Student: The target is a bacterial polymerase beta nucleotidyltransferase domain-containing protein, and the binder is a nanobody, numbered sequentially along its chain.

Target sequence: MTLLQRLDRERVERREALRLEVRQQLRDVLRRLNPASEVVIFGSVAEPFHFTETSDIDLALAAEPAGLSIYQLTGLLAEEMGRPVDVILLSECRFRDRILEEGELWTLPR

Starting nanobody: QVQLQESGGGLVEAGGSLRLSCLGSGLLSSFVSVGWFRQAPGKEREFVASIIRSGRKTNYADSVKGRFTISRDNAKNTVYLQMSSLKPEDTAVYYCAGVLETGEVVWGQGTQVTVSS

The predicted pose of the binder on its target:
Amino acid sequence: MTLLQRLDRERVERREALRLEVRQQLRDVLRRLNPASEVVIFGSVAEPFHFTETSDIDLALAAEPAGLSIYQLTGLLAEEMGRPVDVILLSECRFRDRILEEGELWTLPR
Amino acid sequence: QVQLQESGGGLVEAGGSLRLSCLGSGLLSSFVSVGWFRQAPGKEREFVASIIRSGRKTNYADSVKGRFTISRDNAKNTVYLQMSSLKPEDTAVYYCAGVLETGEVVWGQGTQVTVSS
Repeated sequence: MTLLQRLDRERVERREALRLEVRQQLRDVLRRLNPASEVVIFGSVAEPFHFTETSDIDLALAAEPAGLSIYQLTGLLAEEMGRPVDVILLSECRFRDRILEEGELWTLPR
Repeated sequence: QVQLQESGGGLVEAGGSLRLSCLGSGLLSSFVSVGWFRQAPGKEREFVASIIRSGRKTNYADSVKGRFTISRDNAKNTVYLQMSSLKPEDTAVYYCAGVLETGEVVWGQGTQVTVSS
């Protein structure tokens, strides 16, 4: 195995480890903030092998979050996660059905 | 630790089909996802396709969408890559990779696919 081949393997491994680490951190933050009983993650954070060091986090909610505005939630998540977070409302999203079909549903404990 | 072994590579004419197999020495369900990568001489290893443990979500590189299909057969402990409409630019060594819950990636040894014009 050449040096370039080893570096390529290590890059893939590091990025996938990052994706799993980010997902765990995101789950922990969402459990603490508890903005809804369910959230859907989508985009690269939900897709094995597609998340990178520059990737954003994509979330969808069925309705406005409890106790704070969607803008406040987005800002808190971005600060806690150390990367951009995009939060959308499924009721306002043209691609609602695709997100629900292809996204990953997380149920948050009460 | 589960080891991965690819098979099914070979020489095929352009427009032809091949099916690659990735067999685990232990249960593939120990991986949260399994994927295929490929690497041509002098190029970076590139993502081809992936499938999560449940089998419900698959992803494909744009260059193979509509031509390649990833699937899994839990009874045979195998992940497949069905390749069709093959092109000379698909020529590469194809690697199976599995991701553990720890984030560790396990790689197979690779299988050569050569597409002739």

How does the starting design sit?

Tutor: The model cannot place it on the target with confidence. All structures and outcomes here are computed predictions, unconfirmed by experiment.

Student: What does p.Asn59Ala + p.Gly103Asp do?

Tutor: Predicted binding is essentially unchanged. Trimming a CDR2 side chain and adding an acid to CDR3 leaves the placement uncertain, so the starting design remains the running best.

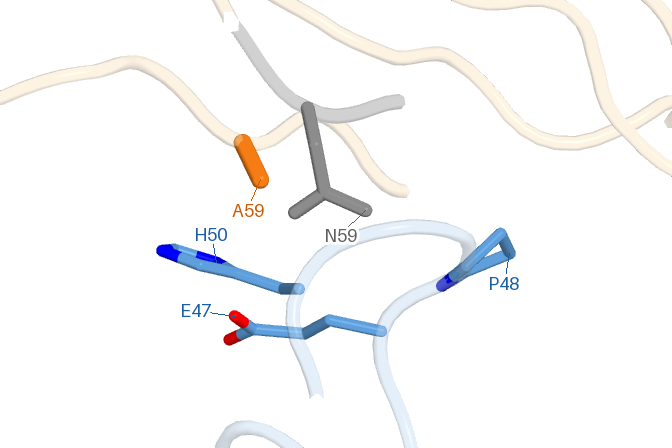
The binder's p.Asn59Ala near target Glu47, Pro48 and His50, with the old side chain gray, the new one orange and target residues blue. In every panel, a dashed line is a polar contact in that particular model; the description keeps to bonds found in a majority of the models.

Student: And p.Lys57Arg + p.Asn59Ser + p.Gly103Phe + p.Val105Ile?

Tutor: The modelled interaction gets stronger, and this candidate becomes the running best. A defined pose appears. In CDR3, Phe103 lies against target Ala17, Leu20, Glu21 and Gln24, and Ile105 against target Val12, Glu13 and Glu16. In CDR2, Arg57 hydrogen-bonds to the backbone of target Glu102 and Gly103, while Ser59 grazes target Glu47 and His50. The larger hydrophobic side chains plausibly grip the target's helix, but the edits arrive together and share the credit.

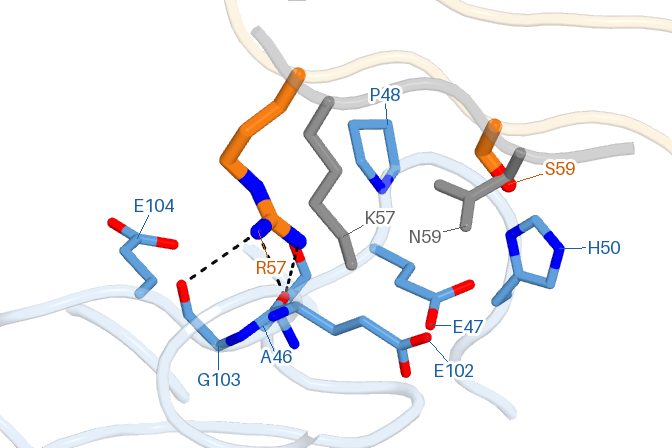
The binder's p.Lys57Arg + p.Asn59Ser near target Glu47, His50, Glu102 and Gly103.

Student: What about p.Leu28Ile + p.Ile52Thr?

Tutor: It is predicted to bind far more weakly, with no reliable placement. Leu28 in CDR1 has no consistent target contact, and Ile52 in CDR2 only brushes target Pro48. Polar threonine may suit that ring less well, but such faint contacts hardly explain the drop.

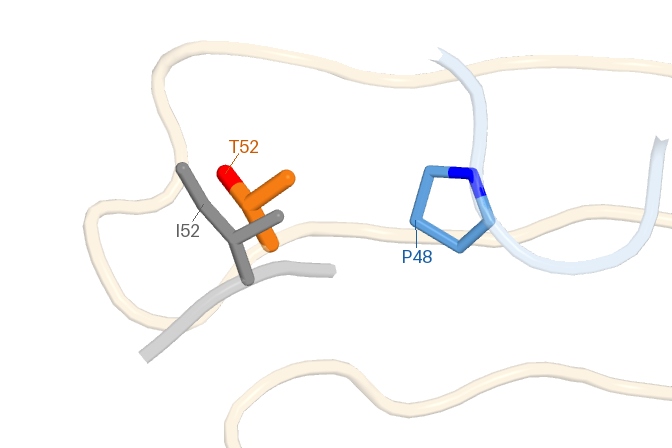
The binder's p.Ile52Thr beside target Pro48.

Student: How does p.Ser33Arg + p.Val99Ile fare?

Tutor: It is expected to reduce affinity sharply, and the pose becomes uncertain. In the running best, Ser33 of CDR1 rests on target Pro48, and Val99 of CDR3 on target Glu16 and Phe49. A long, charged arginine may not fit against that loop, though the isoleucine could also contribute.

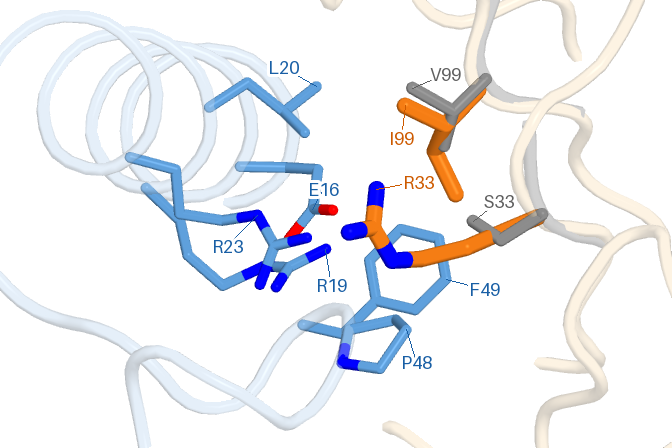
The binder's p.Ser33Arg + p.Val99Ile, laid onto the earlier design's pose, near target Glu16, Pro48 and Phe49.

Student: What happens with p.Ser59Glu + p.Phe103Leu?

Tutor: The result is a much poorer predicted binder that the model cannot dock confidently. Glutamate could put a negative charge near target Glu47, and leucine offers less surface than the ring covering target Leu20 and its neighbours. Either might be responsible.

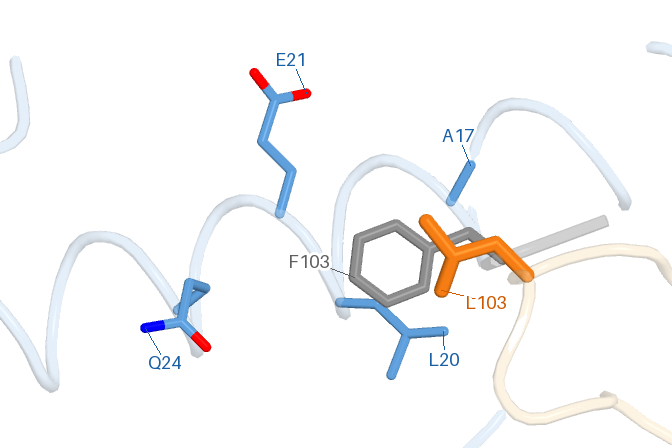
The binder's p.Phe103Leu near target Ala17, Leu20, Glu21 and Gln24.

Student: And p.Ile52Phe + p.Ser59Lys + p.Phe103Ile + p.Ile105Glu?

Tutor: This is predicted to weaken binding greatly, leaving no dependable pose. Both light CDR2 contacts receive bulkier residues, and CDR3 loses its ring. Glu105 would also bring an acid to where isoleucine meets target Val12, Glu13 and Glu16. Repulsion is plausible, but the edits cannot be separated.

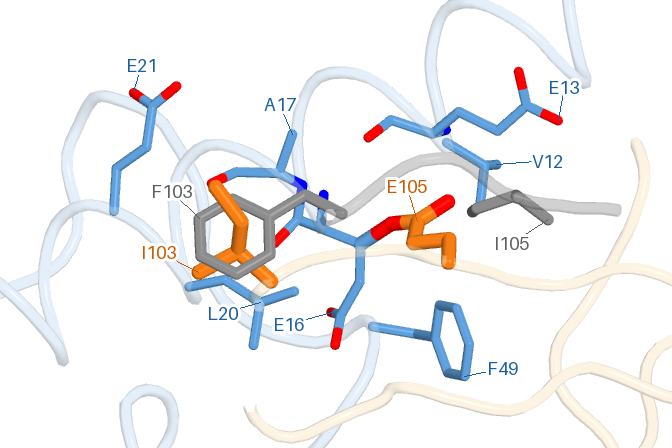
The binder's p.Ile105Glu + p.Phe103Ile near target Val12, Glu13, Glu16 and Leu20.

Student: What does p.Ser50Tyr + p.Phe103Asn give?

Tutor: The modelled interaction gets weaker. Ser50 in CDR2 touches target Phe49, whereas tyrosine spreads across the target loop from Glu47 to His50. However, Asn103 keeps only target Leu20, and Arg57 loses its hydrogen bond to target Gly103 while settling against target Glu102. Broader loop contact apparently fails to offset the losses.

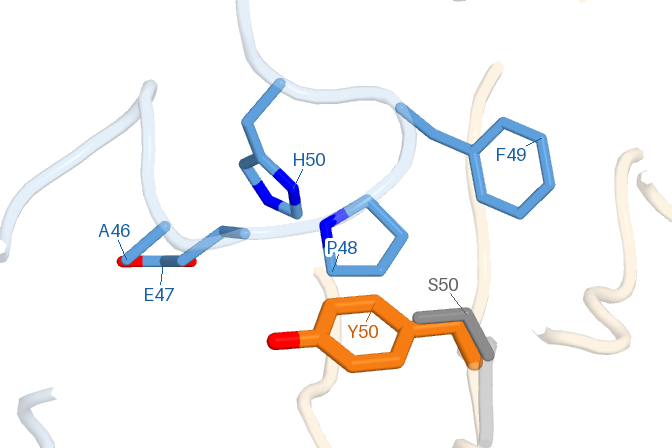
The binder's p.Ser50Tyr beside target Glu47, Pro48, Phe49 and His50.

Student: How about p.Phe103Val + p.Ile105Val?

Tutor: This candidate is predicted to bind more weakly. Val103 retains target Ala17 and Leu20 but loses Glu21 and Gln24, and Val105 reaches only target Glu13. Both residues remain hydrophobic, which suggests that size and reach matter along this helix too.

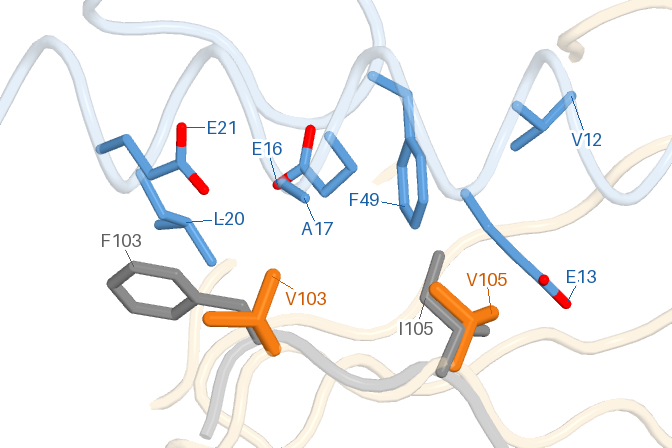
The binder's p.Phe103Val + p.Ile105Val near target Val12, Glu13, Ala17 and Leu20.

Student: And p.Arg57Tyr + p.Phe103Arg?

Tutor: The pair is expected to reduce affinity. Tyr57 leans on target Glu102 without arginine's backbone hydrogen bonds, and Arg103 touches only target Leu20 and Glu21. Elsewhere, Ile52 closes on target Pro48, Ser50 hydrogen-bonds to that proline's backbone, and Ser59 bonds to target His50. Those gains seem insufficient to compensate.

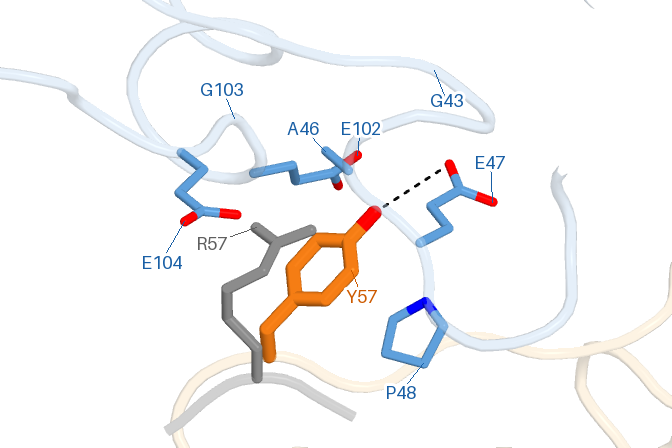
The binder's p.Arg57Tyr near target Glu47, Glu102 and Gly103.

Student: What comes of p.Gly35Asp + p.Phe103Ser?

Tutor: Predicted binding is far weaker, and no clear pose emerges. Gly35 in CDR1 just skims target Phe49, so aspartate could force a charge against that ring. Serine, meanwhile, is too small to cover the patch around target Leu20 as Phe103 does.

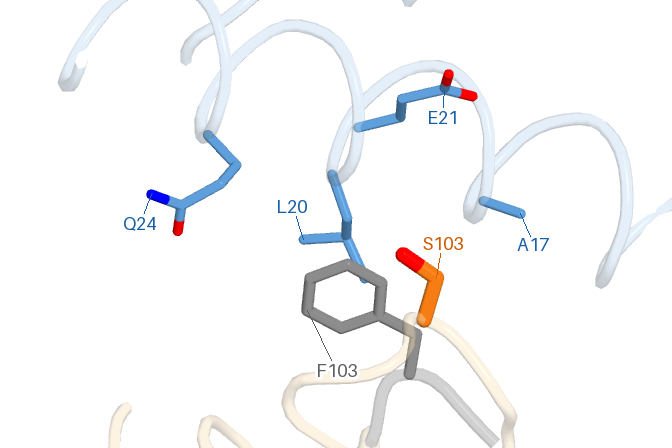
The binder's p.Phe103Ser near target Ala17, Leu20, Glu21 and Gln24.

Student: What about p.Arg57Tyr + p.Ser59Asn?

Tutor: It is a far poorer predicted binder, with an unresolved placement. It gives up the arginine that bonds to the target backbone and restores the original asparagine near target Glu47 and His50. The earlier Tyr57 candidate keeps a pose, so asparagine may add to the damage, although those candidates also differ at binder position 103.

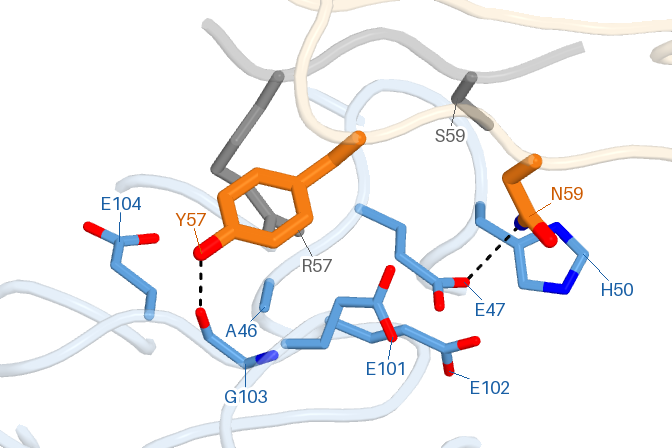
The binder's p.Arg57Tyr + p.Ser59Asn near target Glu47, His50 and Glu102.

Student: And p.Ser33Ala + p.Val34Thr?

Tutor: The modelled interaction gets much stronger, making this the running best. In CDR1, Ala33 keeps serine's contact with target Pro48, and Thr34 lightly touches target Phe49, where valine has no steady contact. Ile52 now packs against target Pro48, Arg57 against target Glu102, and Ser59 hydrogen-bonds to target His50. Framework Arg45 leaves target Arg9, and Phe103 shifts off target Ala17 and Glu21 to lie on Glu16, Arg19, Leu20 and Arg23. Removing a hydroxyl beside the proline may let the binder seat better, but neither edit is isolated.

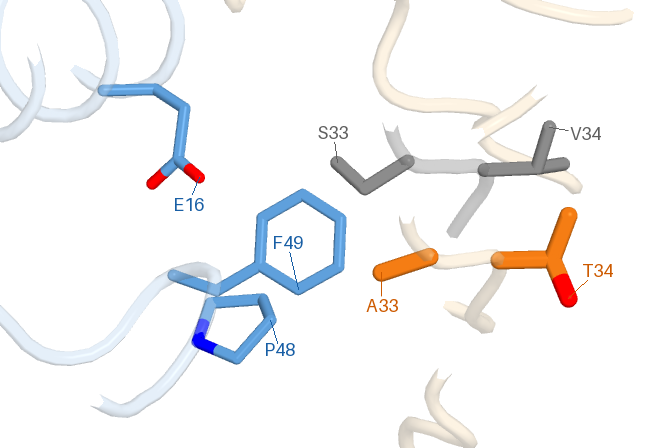
The binder's p.Ser33Ala + p.Val34Thr near target Glu16, Pro48 and Phe49.

Student: What does p.Arg57Lys + p.Val99Leu do?

Tutor: It is expected to enhance affinity, and both edits carry forward into the running best. Leu99 keeps valine's contacts with target Glu16 and Phe49 and adds Pro48. Lys57, the original residue, preserves the salt bridge that arginine now has with target Glu47 and the backbone bond to target Glu102, but drops those to target Ala46 and Gly103. Arg45 returns to target Arg9. Leucine may fill the space between helix and loop better, while lysine preserves the useful charge.

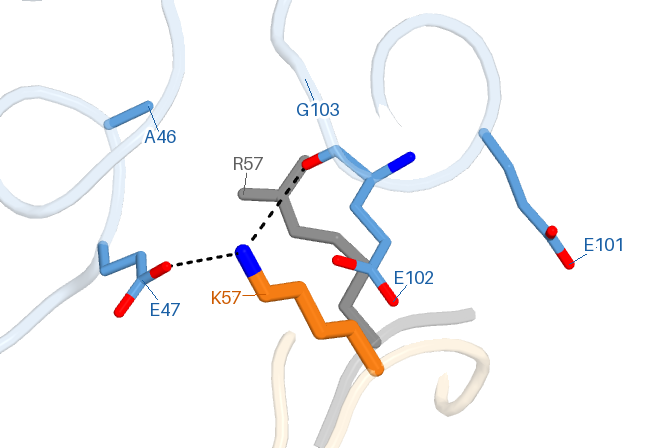
The binder's p.Arg57Lys near target Ala46, Glu47, Glu102 and Gly103.

Student: How does p.Leu99Phe + p.Ile105Phe turn out?

Tutor: This candidate is predicted to bind much more weakly, and confidence in its pose vanishes. Leu99 and Ile105 both touch target Glu16 and Phe49, so two rigid rings may overcrowd that shared space.

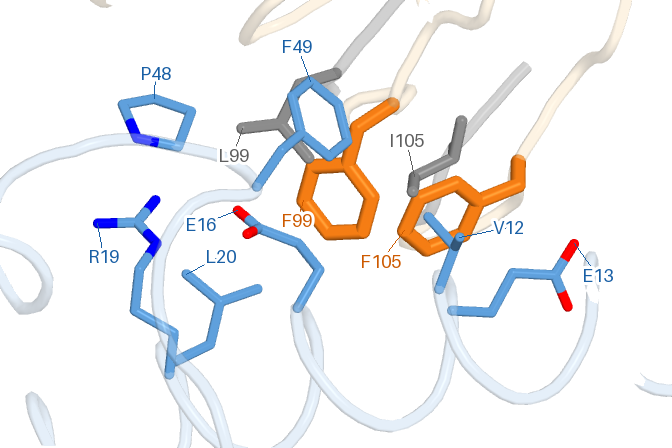
The binder's p.Ile105Phe + p.Leu99Phe near target Val12, Glu16, Pro48 and Phe49.

Student: And p.Ile52Met + p.Ser59Tyr?

Tutor: These edits are predicted to weaken binding. Met52 meets target Pro48 as isoleucine does. Tyr59 trades serine's hydrogen bond with target His50 for packing on target Glu47, Pro48 and His50 and a backbone bond to target Glu102. Lys57 gains a backbone bond to target Gly103 but loses its salt bridge with target Glu47. The larger ring may disturb polar pairings worth more than the added contact.

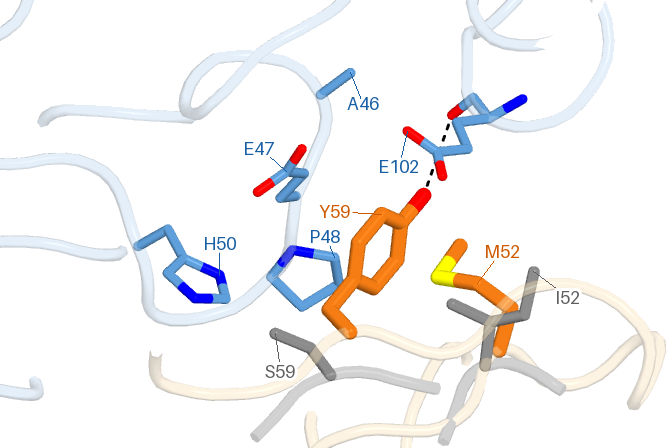
The binder's p.Ser59Tyr + p.Ile52Met near target Glu47, Pro48, His50 and Glu102.

Student: What about p.Ala97Tyr + p.Leu99Asn + p.Phe103Leu + p.Ile105Lys?

Tutor: The modelled interaction gets far weaker, with no trustworthy pose. In CDR3, Ala97 sits at the edge of target Phe49, where tyrosine may lack room. Asn99 and Lys105 replace hydrophobic contacts with that same ring by polar or charged groups, and Leu103 offers the target helix less surface. No single edit can be blamed.

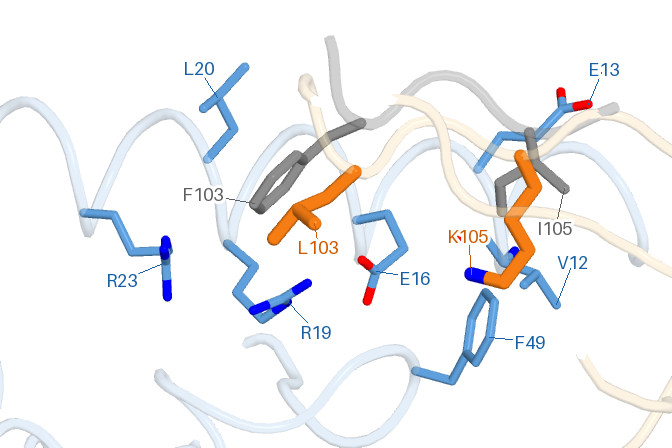
The binder's p.Phe103Leu + p.Ile105Lys, laid onto the earlier design's pose, near target Val12, Glu16, Leu20 and Phe49.

Student: Which design is best overall?

Tutor: The one reached with p.Arg57Lys + p.Val99Leu. It is a far better predicted binder than the start and has a confidently modelled interface. Its net edits are p.Ser33Ala + p.Val34Thr + p.Asn59Ser + p.Val99Leu + p.Gly103Phe + p.Val105Ile.

Final sequence: QVQLQESGGGLVEAGGSLRLSCLGSGLLSSFVATGWFRQAPGKEREFVASIIRSGRKTSYADSVKGRFTISRDNAKNTVYLQMSSLKPEDTAVYYCAGLLETFEIVWGQGTQVTVSS

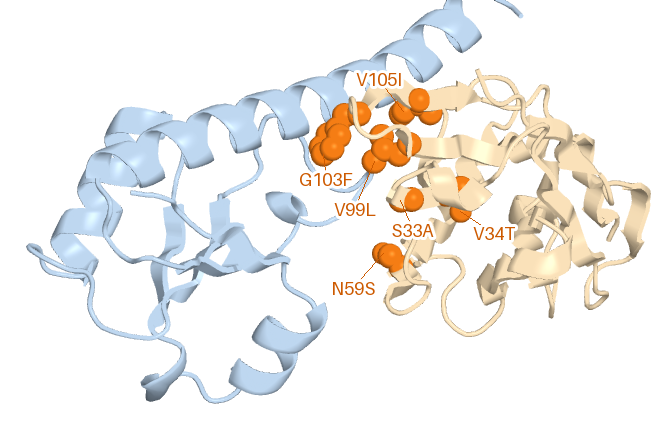
The whole final complex, with the target pale blue, the binder pale orange and side chains that differ from the start as orange spheres.

Student: So what does this target want from a binder?

Tutor: The predictions favor close hydrophobic packing on the target's Pro48 and Phe49 loop and the neighbouring helix. Binder Ala33 and Ile52 meet the proline, aliphatic Leu99 and Ile105 span helix and loop, and aromatic Phe103 covers the area around target Leu20. At the edge, they favor a positive residue at binder position 57 for target Glu47, and small Ser59 for target His50.

The unedited framework also carries the modelled interface. Its Phe37 and Phe47 flank target Phe49, Trp107 lies on target Arg9 and Val12 and bonds to Glu13, and Gln39 bonds to target Asp8. Binder Glu44 pairs with target Arg11, despite the like charge of target Asp8 nearby.

The predictions disfavor replacing Phe103, placing charge or rings at binder position 105, and adding bulk at positions 33, 35, 50, 59 or 97. Since every candidate combines edits, these are patterns rather than proven effects of single residues.